The target is peptide methionine sulfoxide reductase MsrA.

Target sequence: METNAGTEEMEICQITLAGGCFREIEAGLRKIPGILATVVGYTGGGEENPDYIRVSTGETGHVEAVRIAYDPTVIPLSDILDRFFCLYDPTVKEPETGSEGSQYRSAVFCHTEEDCRTTRAFIHAEEKSGNYCGPIVTEVRTAATFWPAEDCHQQYYEKMANRYRKPLF

Starting nanobody, numbered sequentially along the chain: EVQLVESGGGLVQPGGSLRLSCAASGYTVSTISHGWYRQAPGKGREFVAAIYRSGSTIYADSVKGRFTISRDNSKNTVYLQMNSLRAEDTAVYYCAAFELREGLKSYWGQGTQVTVSS

Computed backbone of the complex, before any changes:
Amino acid sequence: METNAGTEEMEICQITLAGGCFREIEAGLRKIPGILATVVGYTGGGEENPDYIRVSTGETGHVEAVRIAYDPTVIPLSDILDRFFCLYDPTVKEPETGSEGSQYRSAVFCHTEEDCRTTRAFIHAEEKSGNYCGPIVTEVRTAATFWPAEDCHQQYYEKMANRYRKPLF
Amino acid sequence: EVQLVESGGGLVQPGGSLRLSCAASGYTVSTISHGWYRQAPGKGREFVAAIYRSGSTIYADSVKGRFTISRDNSKNTVYLQMNSLRAEDTAVYYCAAFELREGLKSYWGQGTQVTVSS
């Protein structure tokens, strides 16, 4: 790599978030200033080379997730988590699906130790706030192999909106 | 190899316009996200604008309505059109590319100077 390529002088961070349907989570986060890129995919399970159909069986152990790249000087992780926890109900346990669990199970996948500390502190504060009817069930996990989903899932709602601008009713 | 080369900077009066170019090589610009950042003397690097693979765009509040990020896939180039320039826009402007699909990687150009002065 040339000296002007691959520079890491700017500290760009990543986090991987699972909170149900990855299309909806991606759409809810993607246009926030400071979020630079998103990829939807599968992670947290053991099966290699999963696809949407395989993951939906609940036999792979994977969840639907969104990996994001963000600029921490524009938006800190705690603000991302605040928005993320508004996109789904973090107190709802998913019904058992297949032998390994539902693709919609919620988790935060930490890419650094600081990610884990920030996330656990955020969840602790949210549970103390009294704003939830039960405990937060979102898991805090170390990042695992991430398998990008099929292209038709990437930026799903943006692609739909660009093709069709029709009211629901 | 991935390279980003910025051009189009210069000296301009307040209220003027400039178009910055970021010529990319080693990849196709439509396959990953790009951003423009700037750094004024004695300050940290500041986010300006980003364009996603889909073509969707995001702007910092300080430039929204005045700056437009775009790309031309046929020229493998990303642009920043800067209008209604102000003294506080004076900075070195950097083009960046962000790959995430195969793991997080960021690529940066060497920058182009924009000076807004009466």

All structures and changes in binding described here were predicted, not measured.

## Trial 1: S33A/F98Y

Compared with the starting design, the binder carrying S33A/F98Y showed a predicted loss of affinity and was dropped. Ser33 in CDR1 had hydrogen-bonded to the backbone of target Leu36, while Phe98 in CDR3 had rested against target Ile12 and Leu36. Alanine cannot make that bond, and tyrosine brings a hydroxyl to a greasy patch. Either could have hurt, but the variant could not be placed reliably on the target.

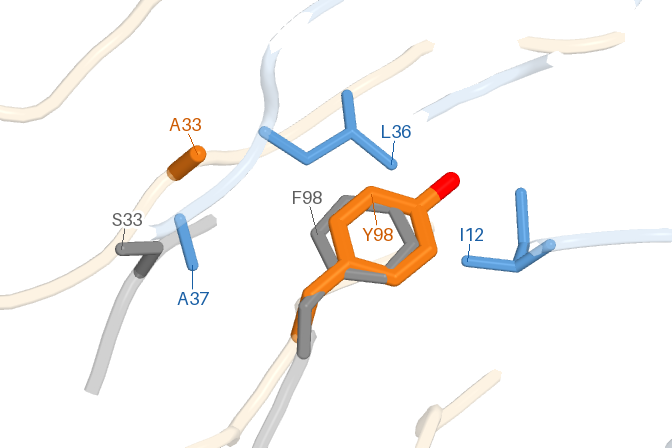
S33A and F98Y beside target Ile12, Leu36 and Ala37, with old side chains in gray, new ones in orange and target residues in blue. Dashes in these pictures mark polar contacts in a single prediction; the discussion ignores those that don't recur across predictions.

## Trial 2: Y52P/Y107D

Swapping in Y52P/Y107D gave a far weaker binder in the prediction, and neither swap was kept. Tyr52 in CDR2 had lain against target Arg30, Ile35 and Leu36, hydrogen-bonding to the backbones of the first two. Tyr107 in CDR3 had no stable contact. No dependable complex emerged, so the lost ring at 52 was only the likelier cause.

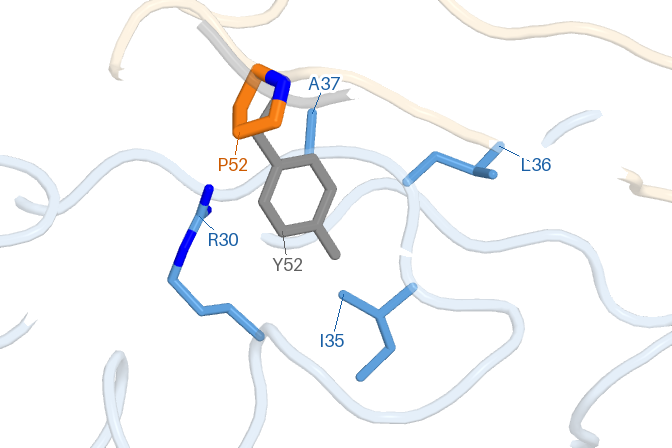
Y52P with target Arg30, Ile35, Leu36 and Ala37.

## Trial 3: R53D/F98D

With R53D/F98D, predicted binding weakened sharply, and the starting design stayed. Arg53 in CDR2 had formed a salt bridge with target Asp151, which an aspartate would be expected to repel. The other swap put a charge where the binder's Phe98 had covered hydrophobic side chains. The variant's position was uncertain, and the two effects could not be separated.

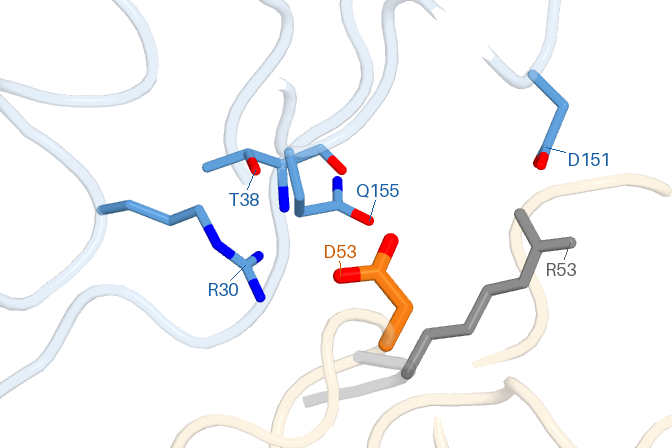
R53D laid onto the earlier design's pose, near target Arg30, Asp151 and Gln155.

## Trial 4: F98G/S106A

F98G/S106A made predicted binding deteriorate greatly versus the best design so far, and was discarded. Glycine removed the binder's ring from target Ile12 and Leu36 and may also have loosened CDR3. Ser106, in the same loop, had only grazed Ile12. That pointed toward position 98, though there was no trustworthy model of the complex to confirm it.

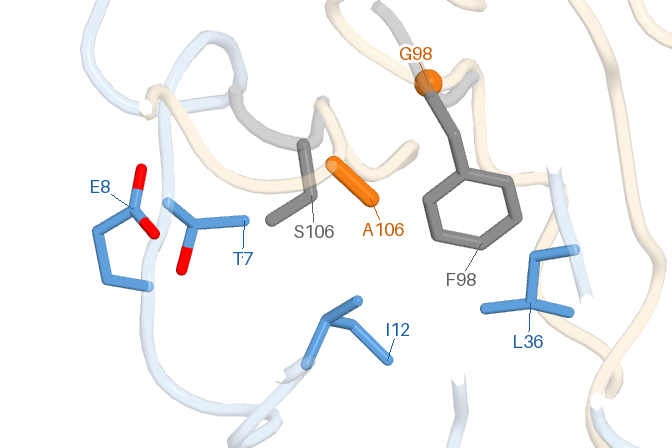
F98G and S106A laid onto the earlier design's pose, with target Thr7, Glu8, Ile12 and Leu36.

## Trial 5: L100Y/R101F

Against the best design so far, the binder carrying L100Y/R101F showed a large loss of predicted affinity and was set aside. Leu100 in CDR3 had nestled among target Ala37, Thr38, Val39, Arg67, Ile68 and Ala69, and its neighbour Arg101 had touched target Pro148. Tyrosine may have been too bulky for that site on the target's strands, but the arginine was lost too, and the new contacts were unresolved.

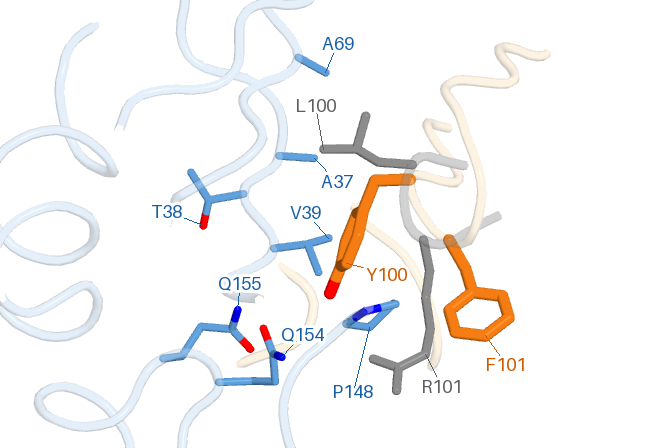
L100Y and R101F with target Ala37, Thr38, Val39, Ala69 and Pro148.

## Trial 6: I58E/S106T

Swapping in I58E/S106T left predicted binding about the same, so the pair was not adopted. Ile58 in CDR2 had leaned on target Lys31 and Pro33. Glutamate kept the Pro33 contact and hydrogen-bonded to the backbone of target Gly34, while the binder's Thr106 only brushed target Ile12, as serine had.

Elsewhere in the binder, Arg53 gained a hydrogen bond to target Gln155, but Phe47 parted from target Leu36 and Tyr52 from target Arg30. The gains and losses seemed to cancel.

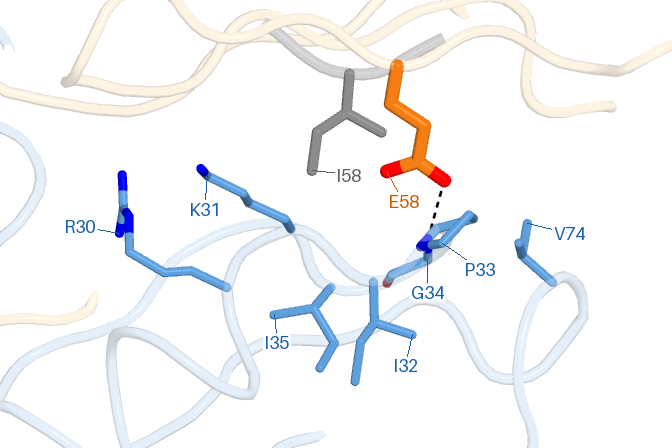
I58E with target Arg30, Lys31, Pro33 and Gly34.

## Trial 7: L104Y

With L104Y, modelled binding weakened greatly, and leucine was retained. Leu104 in CDR3 had sat against target Ile12, Cys13 and Gln14. As the only swap, tyrosine accounted for the loss. Its long, flat side chain probably fitted this surface less well, although no reliable arrangement was found to show how.

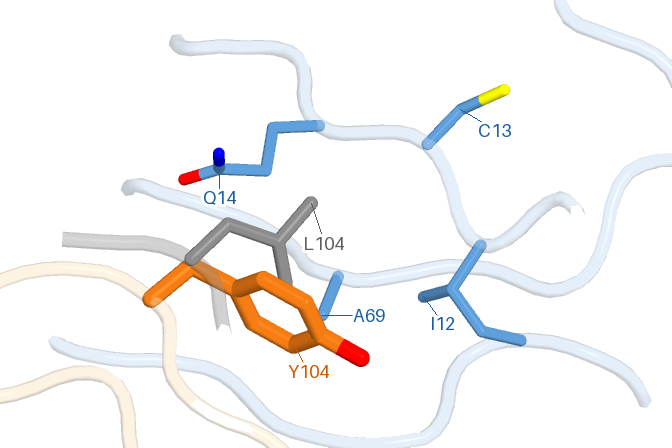
L104Y with target Ile12, Cys13, Gln14 and Ala69.

## Trial 8: L104I/S106R

Under L104I/S106R, predicted binding deteriorated steeply versus the best design so far, which stayed in place. Isoleucine branches closer to the backbone than leucine, which could have spoiled the binder's fit against target Ile12, Cys13 and Gln14. Arginine at 106 added bulk and charge beside the same Ile12. With the binding geometry uncertain, neither swap could be singled out.

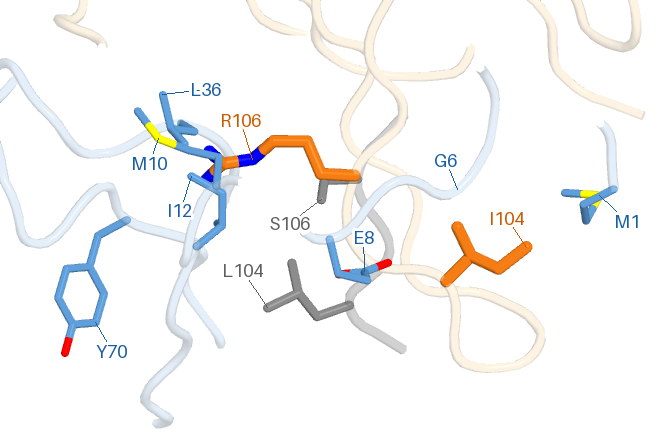
L104I and S106R laid onto the earlier design's pose, with target Glu8, Met10, Ile12 and Leu36.

## Trial 9: S54Y/Y59I

Compared with the best design so far, the binder carrying S54Y/Y59I showed essentially no change in predicted affinity and was not carried forward. Ser54 in CDR2 had hydrogen-bonded to target Arg30 and Glu158 and touched Gln155. Tyrosine gave up those bonds and lay along target Gln155, Glu158 and Lys159, apparently an even trade. At binder position 59, isoleucine lost only a marginal contact with target Pro33.

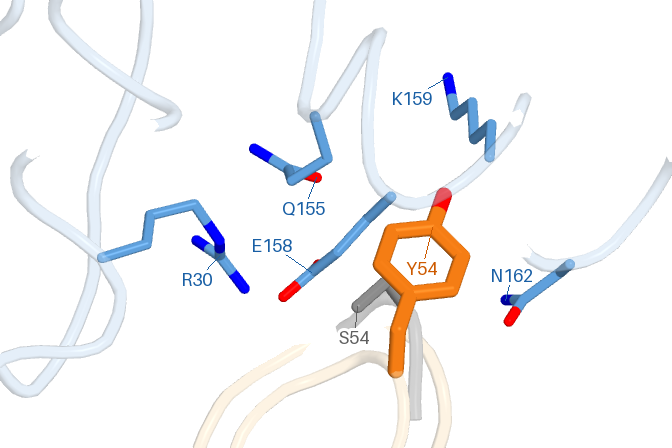
S54Y with target Arg30, Gln155, Glu158 and Lys159.

## Trial 10: Y52K/G103L

Swapping in Y52K/G103L produced a weaker predicted binder, and both swaps were dropped. The binder's Lys52 kept the hydrogen bonds to the backbones of target Arg30 and Ile35, but lost the packing against Ile35 and Leu36 and brought a positive charge close to Arg30. This suggested that those bonds alone did not satisfy the site.

In CDR3, Leu103 lost glycine's faint contact with target Arg67, the backbone of Glu102 bonded to that arginine, and Leu104 exchanged target Cys13 for Ala69. These shifts may also have contributed.

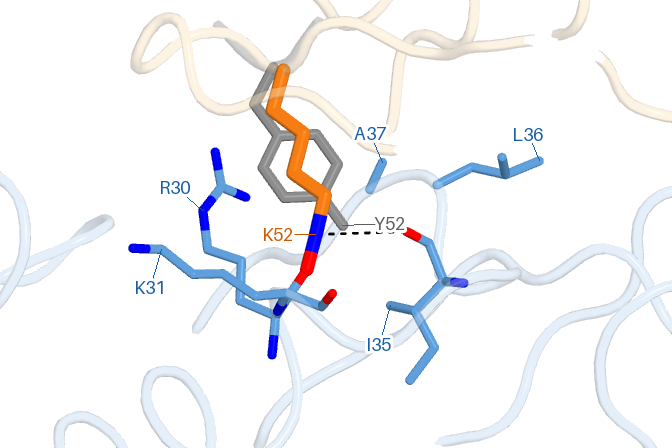
Y52K with target Arg30, Ile35 and Leu36.

## Trial 11: R53P/S106V

With R53P/S106V, predicted binding improved, and this became the best design so far. The binder's Val106 settled against target Ile12, a hydrophobic partner that serine had hardly reached. Pro53 only skimmed target Arg30 and gave up the salt bridge to target Asp151, but the binder's Arg101 took that bridge over. Added packing with the charge still paired was a plausible explanation, though neither swap was tested alone.

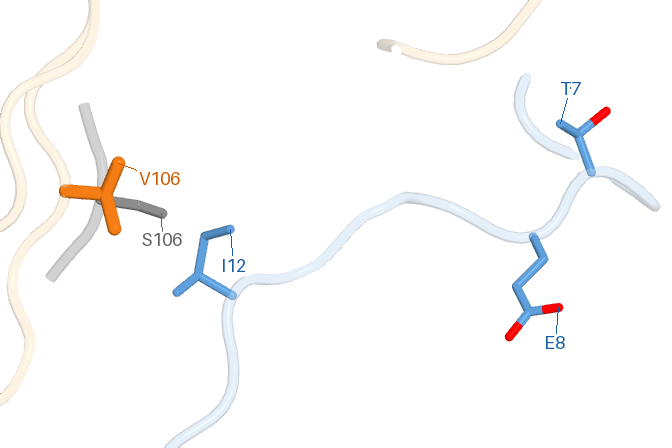
S106V with target Thr7, Glu8 and Ile12.

## Trial 12: F98W/L100A

F98W/L100A caused computed binding to deteriorate severely versus the best design so far, and was rejected. Alanine was probably too small to fill the space that the binder's Leu100 had occupied between target Val39, Ala69 and their neighbours. Tryptophan at 98 also needed more room beside target Ile12 and Leu36. The variant had no well-defined placement, so both remained inferences.

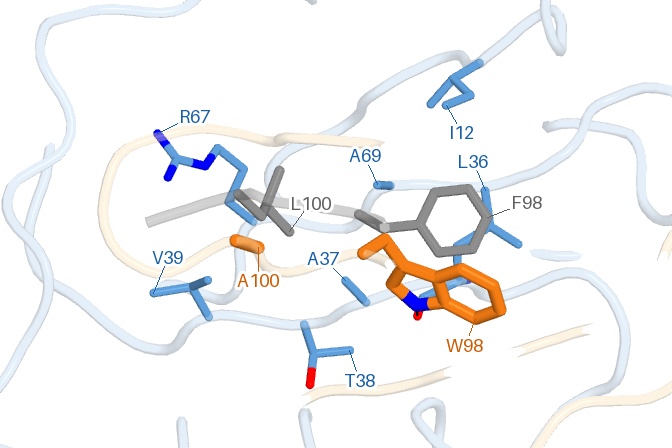
F98W and L100A with target Ile12, Leu36, Val39, Arg67 and Ala69.

## Trial 13: S33F/F98W

Relative to the best design so far, the binder carrying S33F/F98W lost predicted affinity and was not kept. Its Phe33 reached target Ala37 and Val39 but forfeited the hydrogen bond to the Leu36 backbone. Its Trp98 held target Leu36 and traded Ile12 for Ala37.

In CDR2, Tyr52 lost its bond to target Arg30 and its contact with Leu36, and Ser54 lost its bond to target Glu158. The larger rings seemed to make their contacts at that loop's expense.

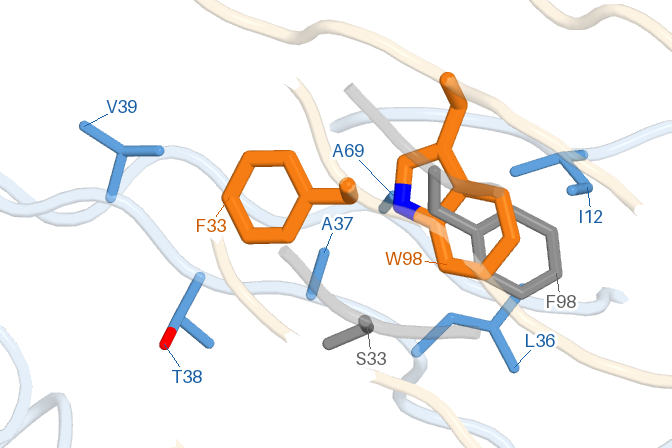
S33F and F98W with target Ile12, Leu36, Ala37 and Val39.

## Trial 14: L104Y

Swapping in L104Y, now on the design containing Pro53 and Val106, again gave a weaker binder in the model, so leucine stayed. The binder's Tyr104 touched target Ile12 and Gln14 and hydrogen-bonded to the Ile12 backbone, but no longer met Cys13. The added bond evidently did not make up for leucine's fit.

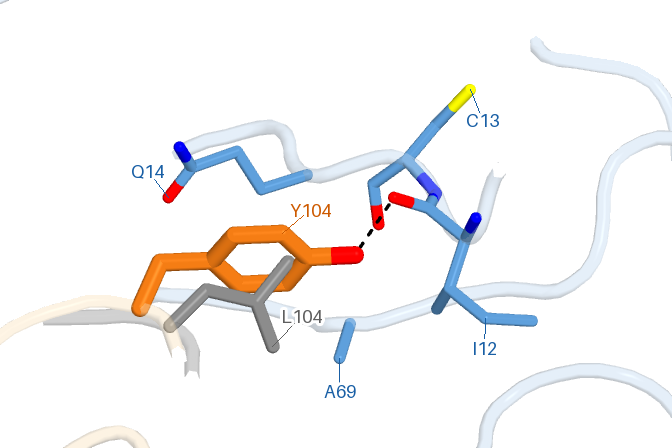
L104Y beside target Ile12, Cys13, Gln14 and Ala69.

## Trial 15: Y52F

With Y52F, modelled binding improved, and the swap joined the best design so far. Removing the hydroxyl cost the hydrogen bonds to the backbones of target Arg30 and Ile35. However, the ring, which had been resting on target Arg30 and Leu36, now also lay against Ile35 and Ala37.

A buried hydroxyl must shed water, so its bonds may yield little net benefit. Together with the proline and lysine variants, this suggested that the site mainly rewarded the ring's hydrophobic packing.

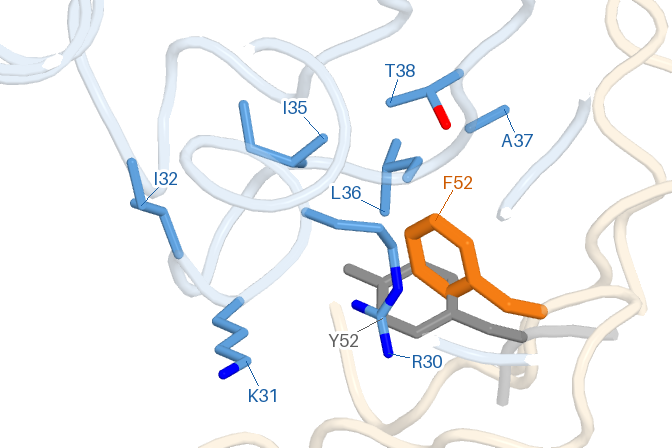
Y52F with target Arg30, Ile35, Leu36 and Ala37.

## Trial 16: S54A/I58N

S54A/I58N improved predicted binding over the best design so far, and both swaps were carried forward. The binder's Ala54 lost serine's hydrogen bond to target Glu158 but still touched that residue, added contact with Gln155, and kept its backbone bond to Asn162. Asn58, like the isoleucine in the preceding design, made only glancing contacts around target Arg30 and Ile35.

The backbones of binder Gly55 and Ser56 now bonded to target Glu158. Framework Phe47 gained contact with target Val74, while the binder's Leu100 lost a backbone bond to target Arg67. CDR2 may have seated better against the target helix, but the credit belonged to the pair.

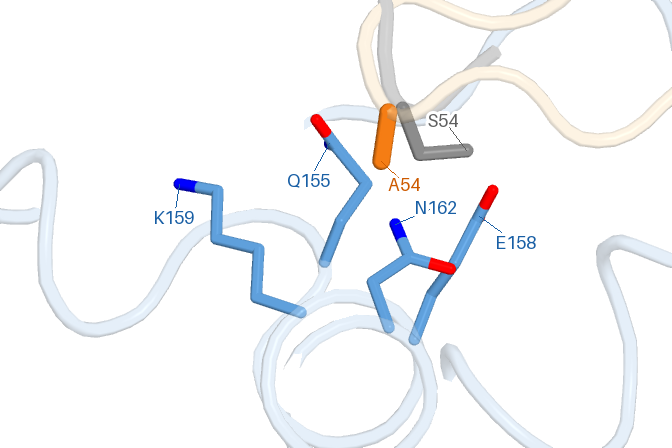
S54A with target Gln155, Glu158, Lys159 and Asn162.

## Trial 17: S33M

Compared with the best design so far, the binder carrying S33M showed a large predicted loss of affinity, and serine was retained. Its Ser33 had bonded to the backbone of target Leu36 and touched Ala37, whereas methionine merely leaned on Leu36.

The binder's Arg101 gained a bond to the backbone of target Ala149, but its Tyr37 and Ala54 lost packing against target Asp71 and Gln155, respectively, and its Ser56 lost a bond to target Arg30. Besides removing a hydrogen bond, the longer side chain probably disturbed the wider fit.

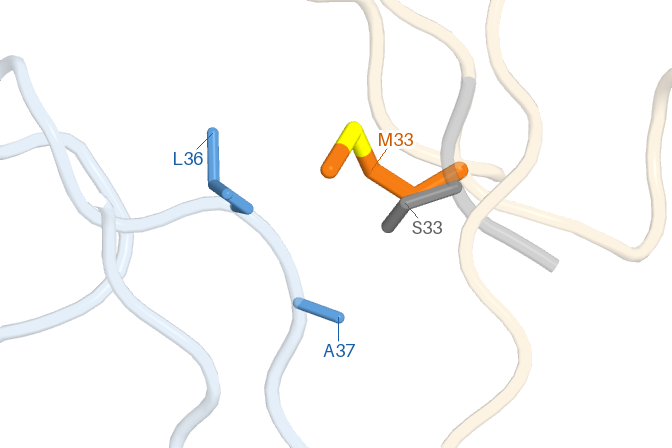
S33M with target Leu36 and Ala37.

## The resulting design

The best design overall came from trial 16 and carried Y52F/R53P/S54A/I58N/S106V. It was predicted to bind far better than the start, and its interface was modelled with confidence.

Final sequence: EVQLVESGGGLVQPGGSLRLSCAASGYTVSTISHGWYRQAPGKGREFVAAIFPAGSTNYADSVKGRFTISRDNSKNTVYLQMNSLRAEDTAVYYCAAFELREGLKVYWGQGTQVTVSS

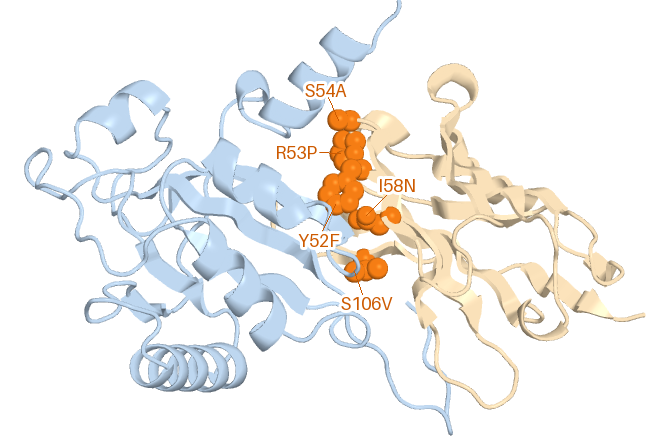
The whole final complex, with the target in pale blue, the binder in pale orange and side chains that differ from the start as orange spheres.

## What this target wants

The predictions favored closely fitted hydrophobic side chains on the binder: Phe52 against target Arg30 and Ile35 to Ala37, Phe98 on Leu36, Leu100 between the strands bearing Val39 and Ala69, and Leu104 along Ile12 to Gln14. Single swaps supported phenylalanine over tyrosine at 52 and leucine over tyrosine at 104. The evidence for 98 and 100, and for a small hydrophobic residue at 106 beside target Ile12, came only from paired swaps.

Among polar contacts, they favored a small hydrogen-bonding serine at binder position 33 for the target's Leu36 backbone, and an arginine within reach of target Asp151, ultimately Arg101. Binder residues 54 to 56 engaged target Glu158 and Asn162 largely through their backbones, and positions 54 and 58 tolerated varied side chains. Framework Tyr37, Arg45 and Phe47 together covered target Met10, Leu36, Asp71 and Val74, but were never varied.

The predictions argued against bulky residues at 33, loss of the ring at 52, and changes of size or shape at 98, 100 and 104. Designs that put a charge beside hydrophobic target residues, or a like charge near target Arg30 or Asp151, also fared poorly. At 52 and 104, a good nonpolar fit was favored over an extra hydrogen bond.